# Nanobody designs against endoribonuclease YbeY

The target is endoribonuclease YbeY from Cyanophyceae.

Target sequence: MALLDLTVQMACSDRLPDLPWQDWLDRWLTDIQPQLPEDWQAPTYEACLRFVDDAEIQQLNRDYRQLDKPTDVLAFAALEDELALGFDPEEPLYLGDVIISVPTAQRQAQGHALETELVWLSAHGLLHLLGWDHPNEEQLAAMLTQQERWLQLVAVPVPPRWLDEVSQPPSSEP

Starting nanobody, numbered sequentially along the chain: QVQLVESGGGLVQAGGSLRLSCAASGSVSNIFSMGWYRQAPGKQRELVAAIYNKGPTIYADSVKGRFTLSRDNAKNTVYLQMNSLKPEDTAVYYCNVKLRRQYWGQGTQVTVSS

Computed backbone of the complex, before any changes:
Amino acid sequence: MALLDLTVQMACSDRLPDLPWQDWLDRWLTDIQPQLPEDWQAPTYEACLRFVDDAEIQQLNRDYRQLDKPTDVLAFAALEDELALGFDPEEPLYLGDVIISVPTAQRQAQGHALETELVWLSAHGLLHLLGWDHPNEEQLAAMLTQQERWLQLVAVPVPPRWLDEVSQPPSSEP
Amino acid sequence: QVQLVESGGGLVQAGGSLRLSCAASGSVSNIFSMGWYRQAPGKQRELVAAIYNKGPTIYADSVKGRFTLSRDNAKNTVYLQMNSLKPEDTAVYYCNVKLRRQYWGQGTQVTVSS
Repeated sequence: MALLDLTVQMACSDRLPDLPWQDWLDRWLTDIQPQLPEDWQAPTYEACLRFVDDAEIQQLNRDYRQLDKPTDVLAFAALEDELALGFDPEEPLYLGDVIISVPTAQRQAQGHALETELVWLSAHGLLHLLGWDHPNEEQLAAMLTQQERWLQLVAVPVPPRWLDEVSQPPSSEP
Repeated sequence: QVQLVESGGGLVQAGGSLRLSCAASGSVSNIFSMGWYRQAPGKQRELVAAIYNKGPTIYADSVKGRFTLSRDNAKNTVYLQMNSLKPEDTAVYYCNVKLRRQYWGQGTQVTVSS
């Protein structure tokens, strides 16, 4: 029984392989659910994963973060806007949207497959939907470590370069 | 509880225009996004356009330049102006409103004949 109901949107020029995004993000959410705040506990969750070209994510990055350039991933977190009073704990929670630029991911995928980069960025985006952030080196390292754990959980190998890397291009969160 | 009232669908010839309307009522504080999806027979439901409460609007590539999404915040209503319609725009169009959960309209048929 799936904990996460994921909508996957292919809005990019390049054709992507049919990867099991629903299964992978569901397993990640299942893994981390016990750590979520009580107010964020629900029997099921919903989210959107959208793959786009640079033009769309550049426009979003400009309008949302006031940065007029493409970026690799943006996360629009729905849970950060309100703690629900009167929330029905039996209803699904909407986590938000993760938007990933395929061309930017392709440029970043030096020494590994595009698909591996997309999985990495999806994990990063999901953590942001769940309230994770990286304003400092310690929090960045924690976030990258959790992403590595999640890739391993779904048997996607993490290239050694990522294990040593401390910084990435800015994401949707400051 | 949130209720969605959709209107504006129908039959139109290619090159024509339609305007869809969706009004959200009920417990509608803190809307995360409002927009439209569509589903043609035998295809998966796809995003057409959505507007986030934080300001950005996104469009499917197939509709950019032809469709315009606008919002009346006072009425919690979203409008989809569809111009230069093509037969491939034929689908059931669903209003979608996301808060801490998402809600779907019942759907309105748009049929574009050649």

Every structure and effect described here comes from computer prediction, not from measurement.

## The loops facing the target's strands

Problem. You are considering a design that changes Phe32 to Trp in CDR1 and Lys98 to Arg in CDR3. Is it predicted to bind better or worse than the template, the best design so far, which here is the starting nanobody?

Solution. Far worse: the model cannot place it reliably on the target. In the template, Phe32 nestles against the target's Phe76, Ala78, Tyr94 and Gly96, and Lys98 also lies against Tyr94. Both replacements are bulkier and may crowd this patch, but neither can be blamed alone.

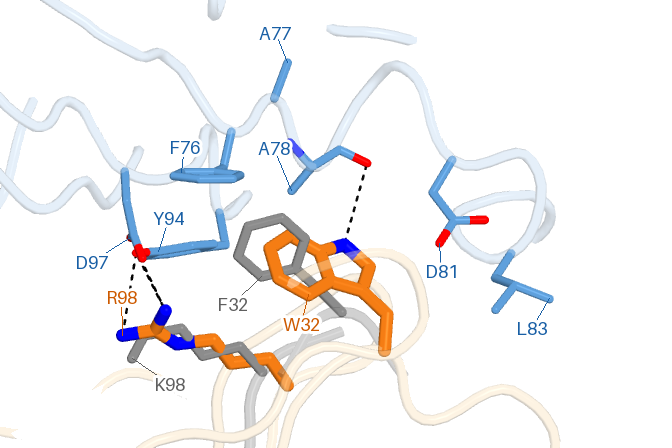
Phe32 to Trp and Lys98 to Arg near the target's Phe76, Ala78 and Tyr94, with old side chains gray, new ones orange and target residues blue. Only one of the repeated predictions is pictured each time, with dashes for its possible hydrogen bonds; the text follows the consensus of the predictions, so the two can differ.

Problem. Would the prediction prefer a design with Asn30 to Thr in CDR1, plus Ile58 to Phe and Tyr59 to Arg in CDR2, over the template?

Solution. No, the template is favored by a wide margin, and the design has no dependable binding position. In the template, Asn30 touches the target's Glu82, Ile58 rests on its Arg50 and Leu60, and Tyr59 only grazes it. A rigid ring may fit poorly where Ile58 sits, although any of the mutations could be responsible.

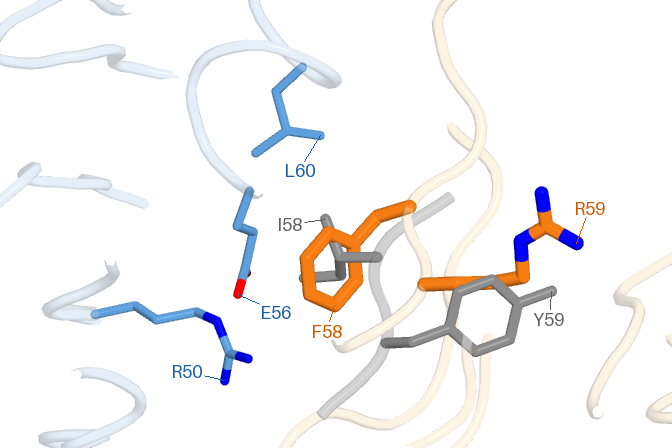
Ile58 to Phe and Tyr59 to Arg, with the target's Arg50, Glu56 and Leu60.

Problem. A design combines Tyr52 to Phe and Ile58 to Leu in CDR2 with Arg100 to Lys in CDR3. Is its predicted binding better, worse or tied?

Solution. Worse, by a lot, with no convincing complex. The template's Tyr52 packs against the target's Phe76 and Asp97 and hydrogen-bonds to Asp97. Its Arg100 bonds to the target's backbone at Asp39, lies against Leu93 and pairs backbones with Tyr94. The swaps look conservative, but they remove a hydroxyl, move a branch point and give up a guanidinium group. Their separate costs are unknown.

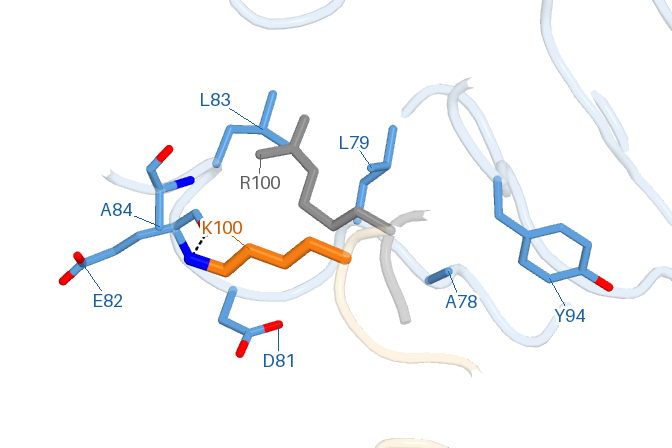
Arg100 to Lys, with target residues including Ala78, Leu83 and Tyr94.

## CDR3 and CDR1 beside acidic residues

Problem. Is predicted binding preserved with Gln102 to Glu in CDR3?

Solution. No, it is reduced. Gln102 rests on the target's Glu46. Glu102 makes a backbone hydrogen bond to that residue and touches Tyr94, but the nanobody shifts, so that its Arg100 and Arg101 stop packing against the target's Leu93 and Glu91. Placing one acid beside another may prompt the shift, and the lost packing probably outweighs the gains.

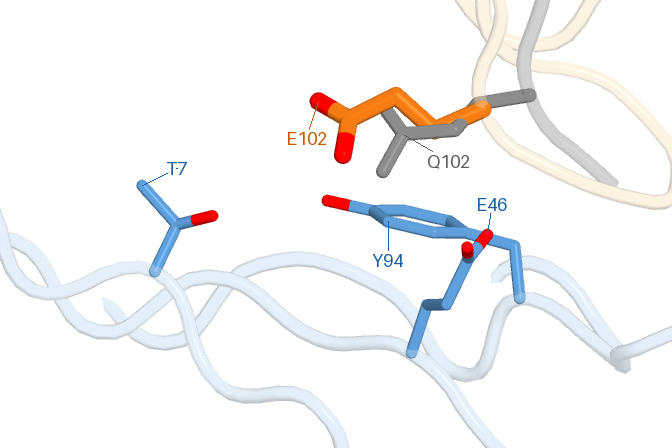
Gln102 to Glu, with the target's Thr7, Glu46 and Tyr94.

Problem. Before ordering a design with Asn30 to Arg in CDR1 and Asn53 to Ser in CDR2, should you expect stronger or weaker binding than the template's?

Solution. Stronger binding is predicted, and this design becomes the template. Where Asn30 touched the target's Glu82, Arg30 lies against Asp81, forming a salt bridge and a hydrogen bond to its backbone. A long, positive side chain plausibly suits this acidic stretch. Position 53 has no lasting contact as either Asn or Ser, but it could influence the loop's shape, so the credit cannot be assigned.

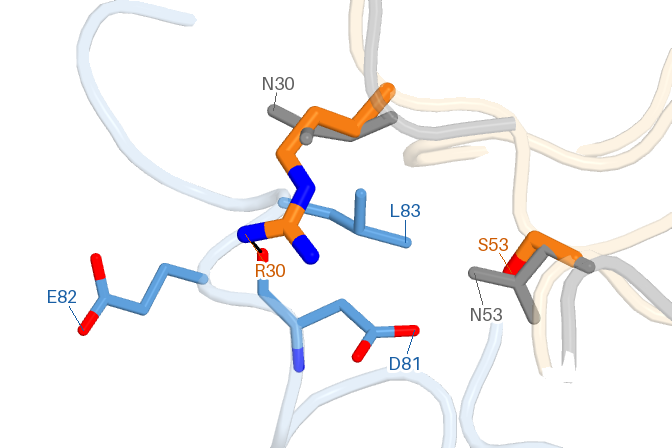
Asn30 to Arg and Asn53 to Ser, with the target's Asp81, Glu82 and Leu83.

Problem. Would Arg30 to Asn together with Gln102 to Arg be preferred over the template?

Solution. No, the template is predicted to bind better. Asn30 trades the salt bridge with the target's Asp81 for a hydrogen bond to the backbone of Glu82. Arg102 keeps the glutamine's contacts with the target's Glu46 and Tyr94, adding salt bridges to Asp5 and Glu46 and a hydrogen bond to Thr7. Meanwhile, the binder's Arg100 leaves the target's Ala84. New charge pairs evidently do not guarantee a gain, and the contacts do not settle which mutation costs more.

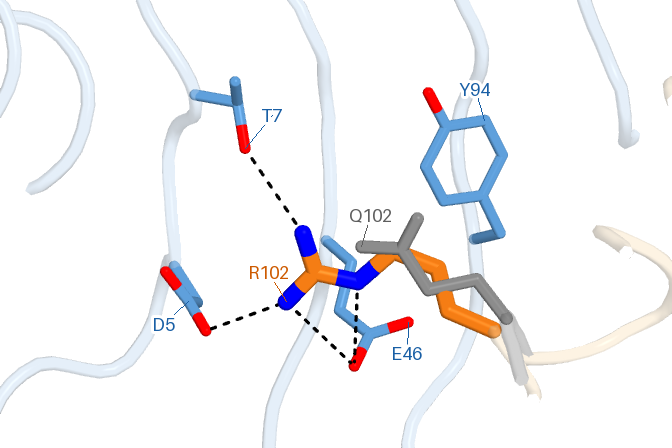
Gln102 to Arg, with the target's Asp5, Thr7, Glu46 and Tyr94.

## Along CDR2

Problem. How does a design with Tyr52 to Met and Ile58 to Tyr rate in the prediction: better, worse or tied?

Solution. Much worse, and its position on the target is uncertain. Methionine lacks the ring and hydroxyl that Tyr52 presents to the target's Phe76 and Asp97. Tyrosine puts a large ring where the compact Ile58 meets the target's Leu60. Either mutation could upset the fit.

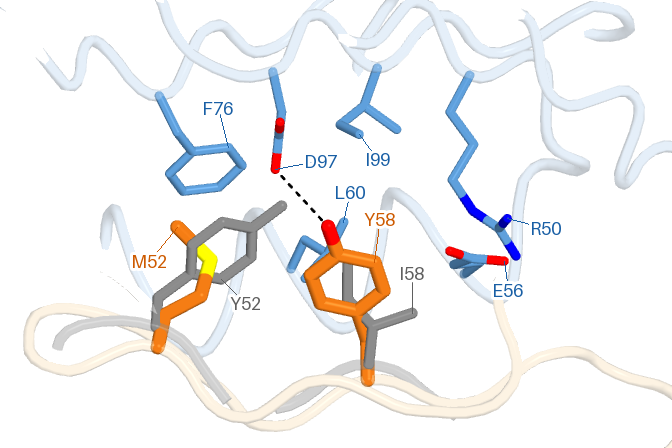
Ile58 to Tyr and Tyr52 to Met, with target residues including Leu60, Phe76 and Asp97.

Problem. Does predicted binding hold up with Tyr59 to Ile?

Solution. It holds and improves, so Ile59 joins Arg30 and Ser53 in the template. Tyr59 only brushes the target's Glu56, Ile59 makes no persistent contact, and the binder's Arg100 loses its packing on the target's Ala84. The contacts do not explain the gain. Isoleucine favors an extended backbone and might help position CDR2, but that is conjecture.

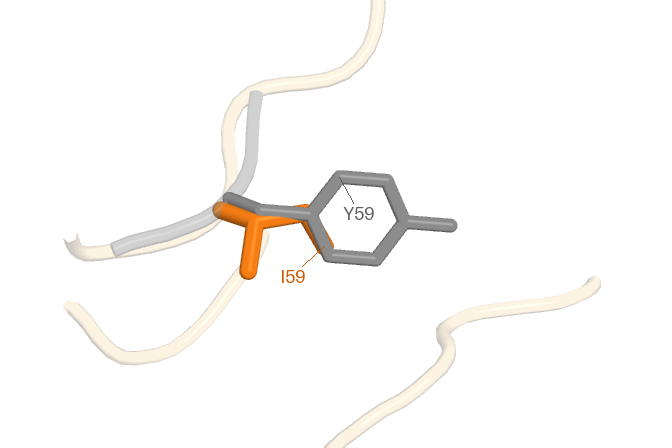
Tyr59 to Ile, with no target residue close enough to be drawn.

Problem. Suppose you could order the Tyr52 to Val design. Is it expected to bind better or worse than the template?

Solution. Predicted binding drops sharply, leaving no reliable arrangement of the two proteins. This mutation stands alone, so the loss belongs to position 52. Valine is probably too short to cover the target's Phe76, and its side chain cannot hydrogen-bond to Asp97.

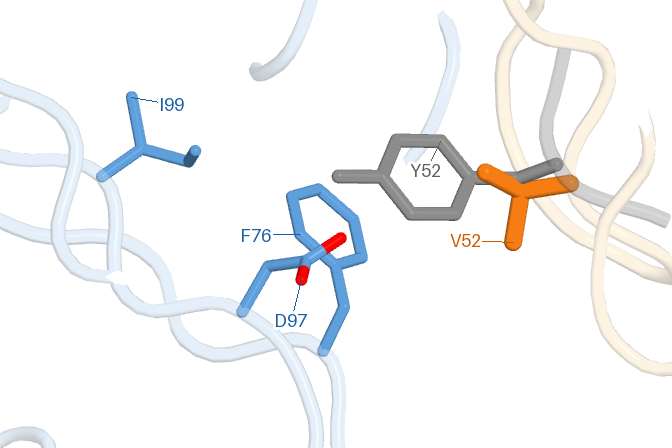
Tyr52 to Val, with the target's Phe76, Asp97 and Ile99.

Problem. Would the prediction favor Arg30 to Asn combined with Lys54 to Pro over the template?

Solution. No, the template is far ahead. In this template Arg30 only skims the target's Asp81 and Glu82, and Asn30 makes no regular contact. Lys54 lies against the target's Tyr64, a contact that proline loses, although the binder's Pro56 gains packing on the target's Leu60. Proline also restricts the backbone and may distort CDR2. That makes it the likelier cause, though it is not tested alone.

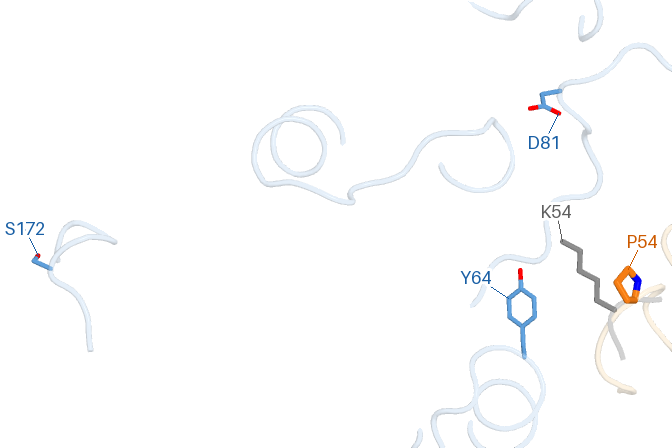
Lys54 to Pro, with the target's Tyr64, Asp81 and Ser172.

## Around the target's Tyr94, Phe76 and Asp97

Problem. In CDR3, does Gln102 to Leu with Tyr103 to Phe give a better, worse or tied prediction?

Solution. Far worse, with no trustworthy model of the complex. The template's Gln102 touches the target's Glu46 and Tyr94 and makes a backbone hydrogen bond to Glu46, while Tyr103 hardly reaches Glu91. Both mutations remove polar groups near acidic target residues, which may suit this edge poorly. Their effects cannot be separated.

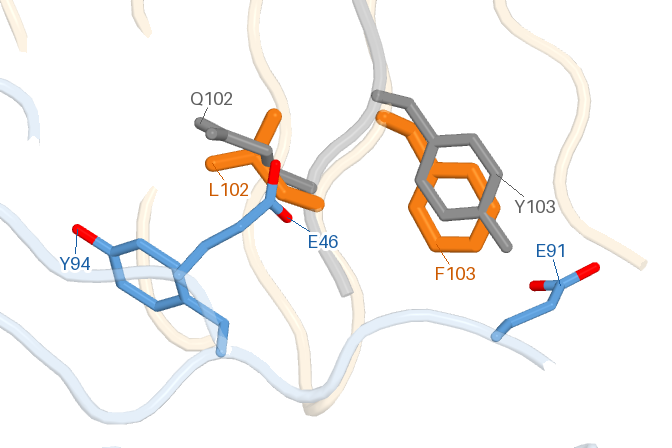
Gln102 to Leu and Tyr103 to Phe, with the target's Glu46, Glu91 and Tyr94.

Problem. Is predicted binding maintained with Phe32 to Leu and Lys54 to Gly?

Solution. No, it falls. Leu32 still meets the target's Phe76, Ala78 and Tyr94 but misses Gly96, and Gly54 has no side chain to lay against Tyr64. The binder's Lys98 gains a hydrogen bond to the target's Tyr94 and a salt bridge with Asp97, and Ile58 picks up Glu56. However, Arg100 loses the target's Phe87 and Gln102 loses Glu46. The smaller side chains may loosen the fit enough to rearrange contacts elsewhere.

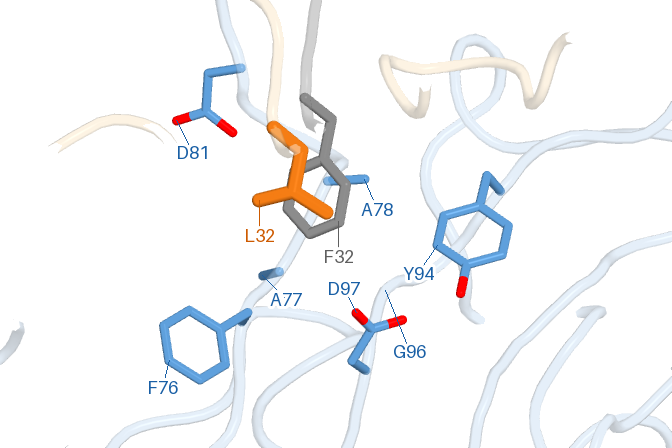
Phe32 to Leu, with target residues including Phe76, Ala78, Tyr94 and Gly96.

Problem. You are weighing a design with only Tyr52 to Met. Should it bind better or worse than the template?

Solution. It is predicted to bind much worse. Met52 still packs against the target's Phe76 but loses both the packing and the hydrogen bond with Asp97. The binder's Pro56 gains contact with the target's Leu60, while Phe32 loses Gly96 and Lys54 loses Tyr64. Hydrophobic contact with Phe76 alone appears insufficient.

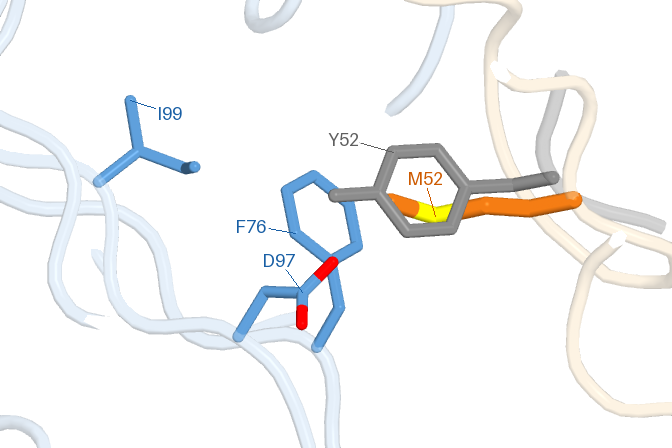
Tyr52 to Met, with the target's Phe76, Asp97 and Ile99.

Problem. Would a design with Arg30 to Asn and Ser33 to Gln in CDR1, plus Thr57 to Lys in CDR2, be preferred over the template?

Solution. Yes, it is predicted to bind better and becomes the template. Ser33 has no stable contact, whereas the longer Gln33 hydrogen-bonds to the target's Asp97. Lys57 keeps the threonine's backbone hydrogen bond to the target's Gln59, and Asn30, like the arginine before it, is barely in contact. The new bond to Asp97 is a plausible but unisolated source of the gain. Arg30 is evidently dispensable here.

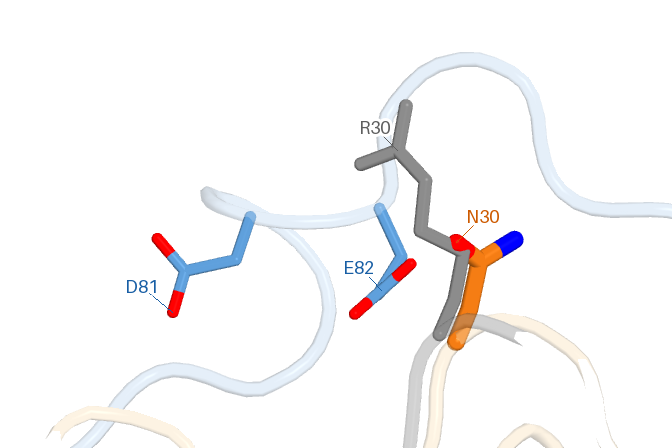
Arg30 to Asn, with the target's Asp81 and Glu82.

Problem. Is the prediction for Tyr52 to His better, worse or tied?

Solution. Worse, by a large margin. His52 keeps a ring against the target's Phe76 but loses the packing and hydrogen bond with Asp97, and the binder's Phe32 again loses the target's Gly96. Histidine is aromatic and polar, yet probably too short to span both partners as tyrosine does.

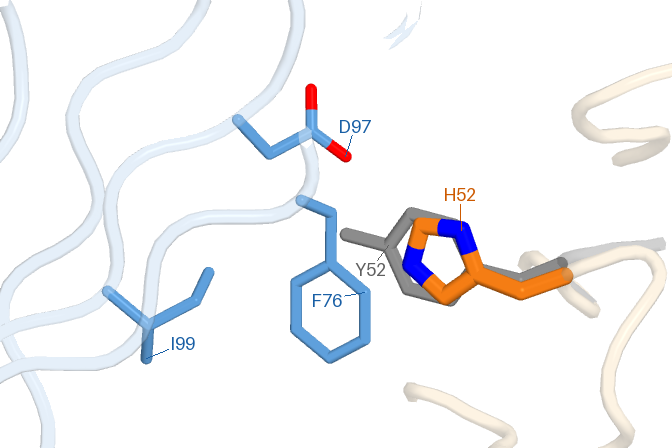
Tyr52 to His, with the target's Phe76, Asp97 and Ile99.

## The whole interface

The best design carries Ser33 to Gln, Asn53 to Ser, Thr57 to Lys and Tyr59 to Ile, with position 30 back to Asn. Its interface is modelled with confidence, and it is predicted to bind far better than the starting nanobody.

Final sequence: QVQLVESGGGLVQAGGSLRLSCAASGSVSNIFQMGWYRQAPGKQRELVAAIYSKGPKIIADSVKGRFTLSRDNAKNTVYLQMNSLKPEDTAVYYCNVKLRRQYWGQGTQVTVSS

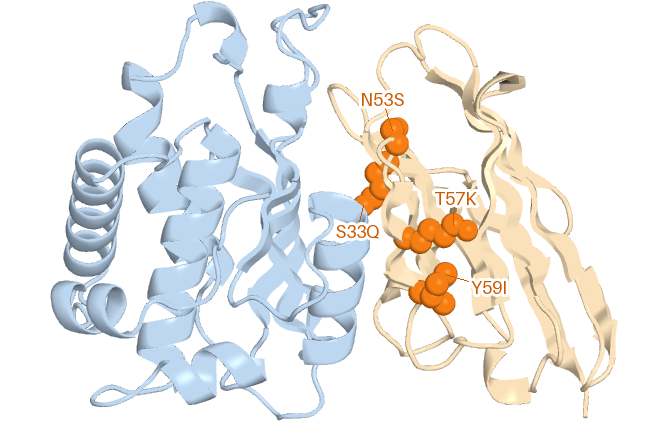
The final complex, with the target pale blue, the binder pale orange and the side chains that differ from the start as orange spheres.

Above all, the predictions favor tyrosine at binder position 52, where its ring covers the target's Phe76 and its hydroxyl can reach Asp97. Valine, methionine and histidine each do far worse on their own. Beside it, the favored design has Phe32 against the target's Phe76, Ala78, Tyr94 and Gly96, and Gln33 as another hydrogen-bond partner for Asp97.

Elsewhere in CDR2, the predictions favor keeping Lys54 near the target's Asp81, Pro56 against Asp63, Tyr64 and Phe76, a backbone bond from position 57 to Gln59, and Ile58 against Arg50 and Leu60. Isoleucine beats tyrosine at position 59 without a direct contact. In CDR3, the long side chains of Lys98, Arg100 and Arg101 lie along the target's loop from Phe87 to Tyr94, and the neutral, polar Gln102 sits beside Glu46.

The predictions argue against replacing Tyr52 or putting an acid at position 102. On weaker evidence from combined mutations, they also disfavor resizing Phe32, placing a ring at 58, putting proline or glycine at 54, and using leucine or arginine at 102.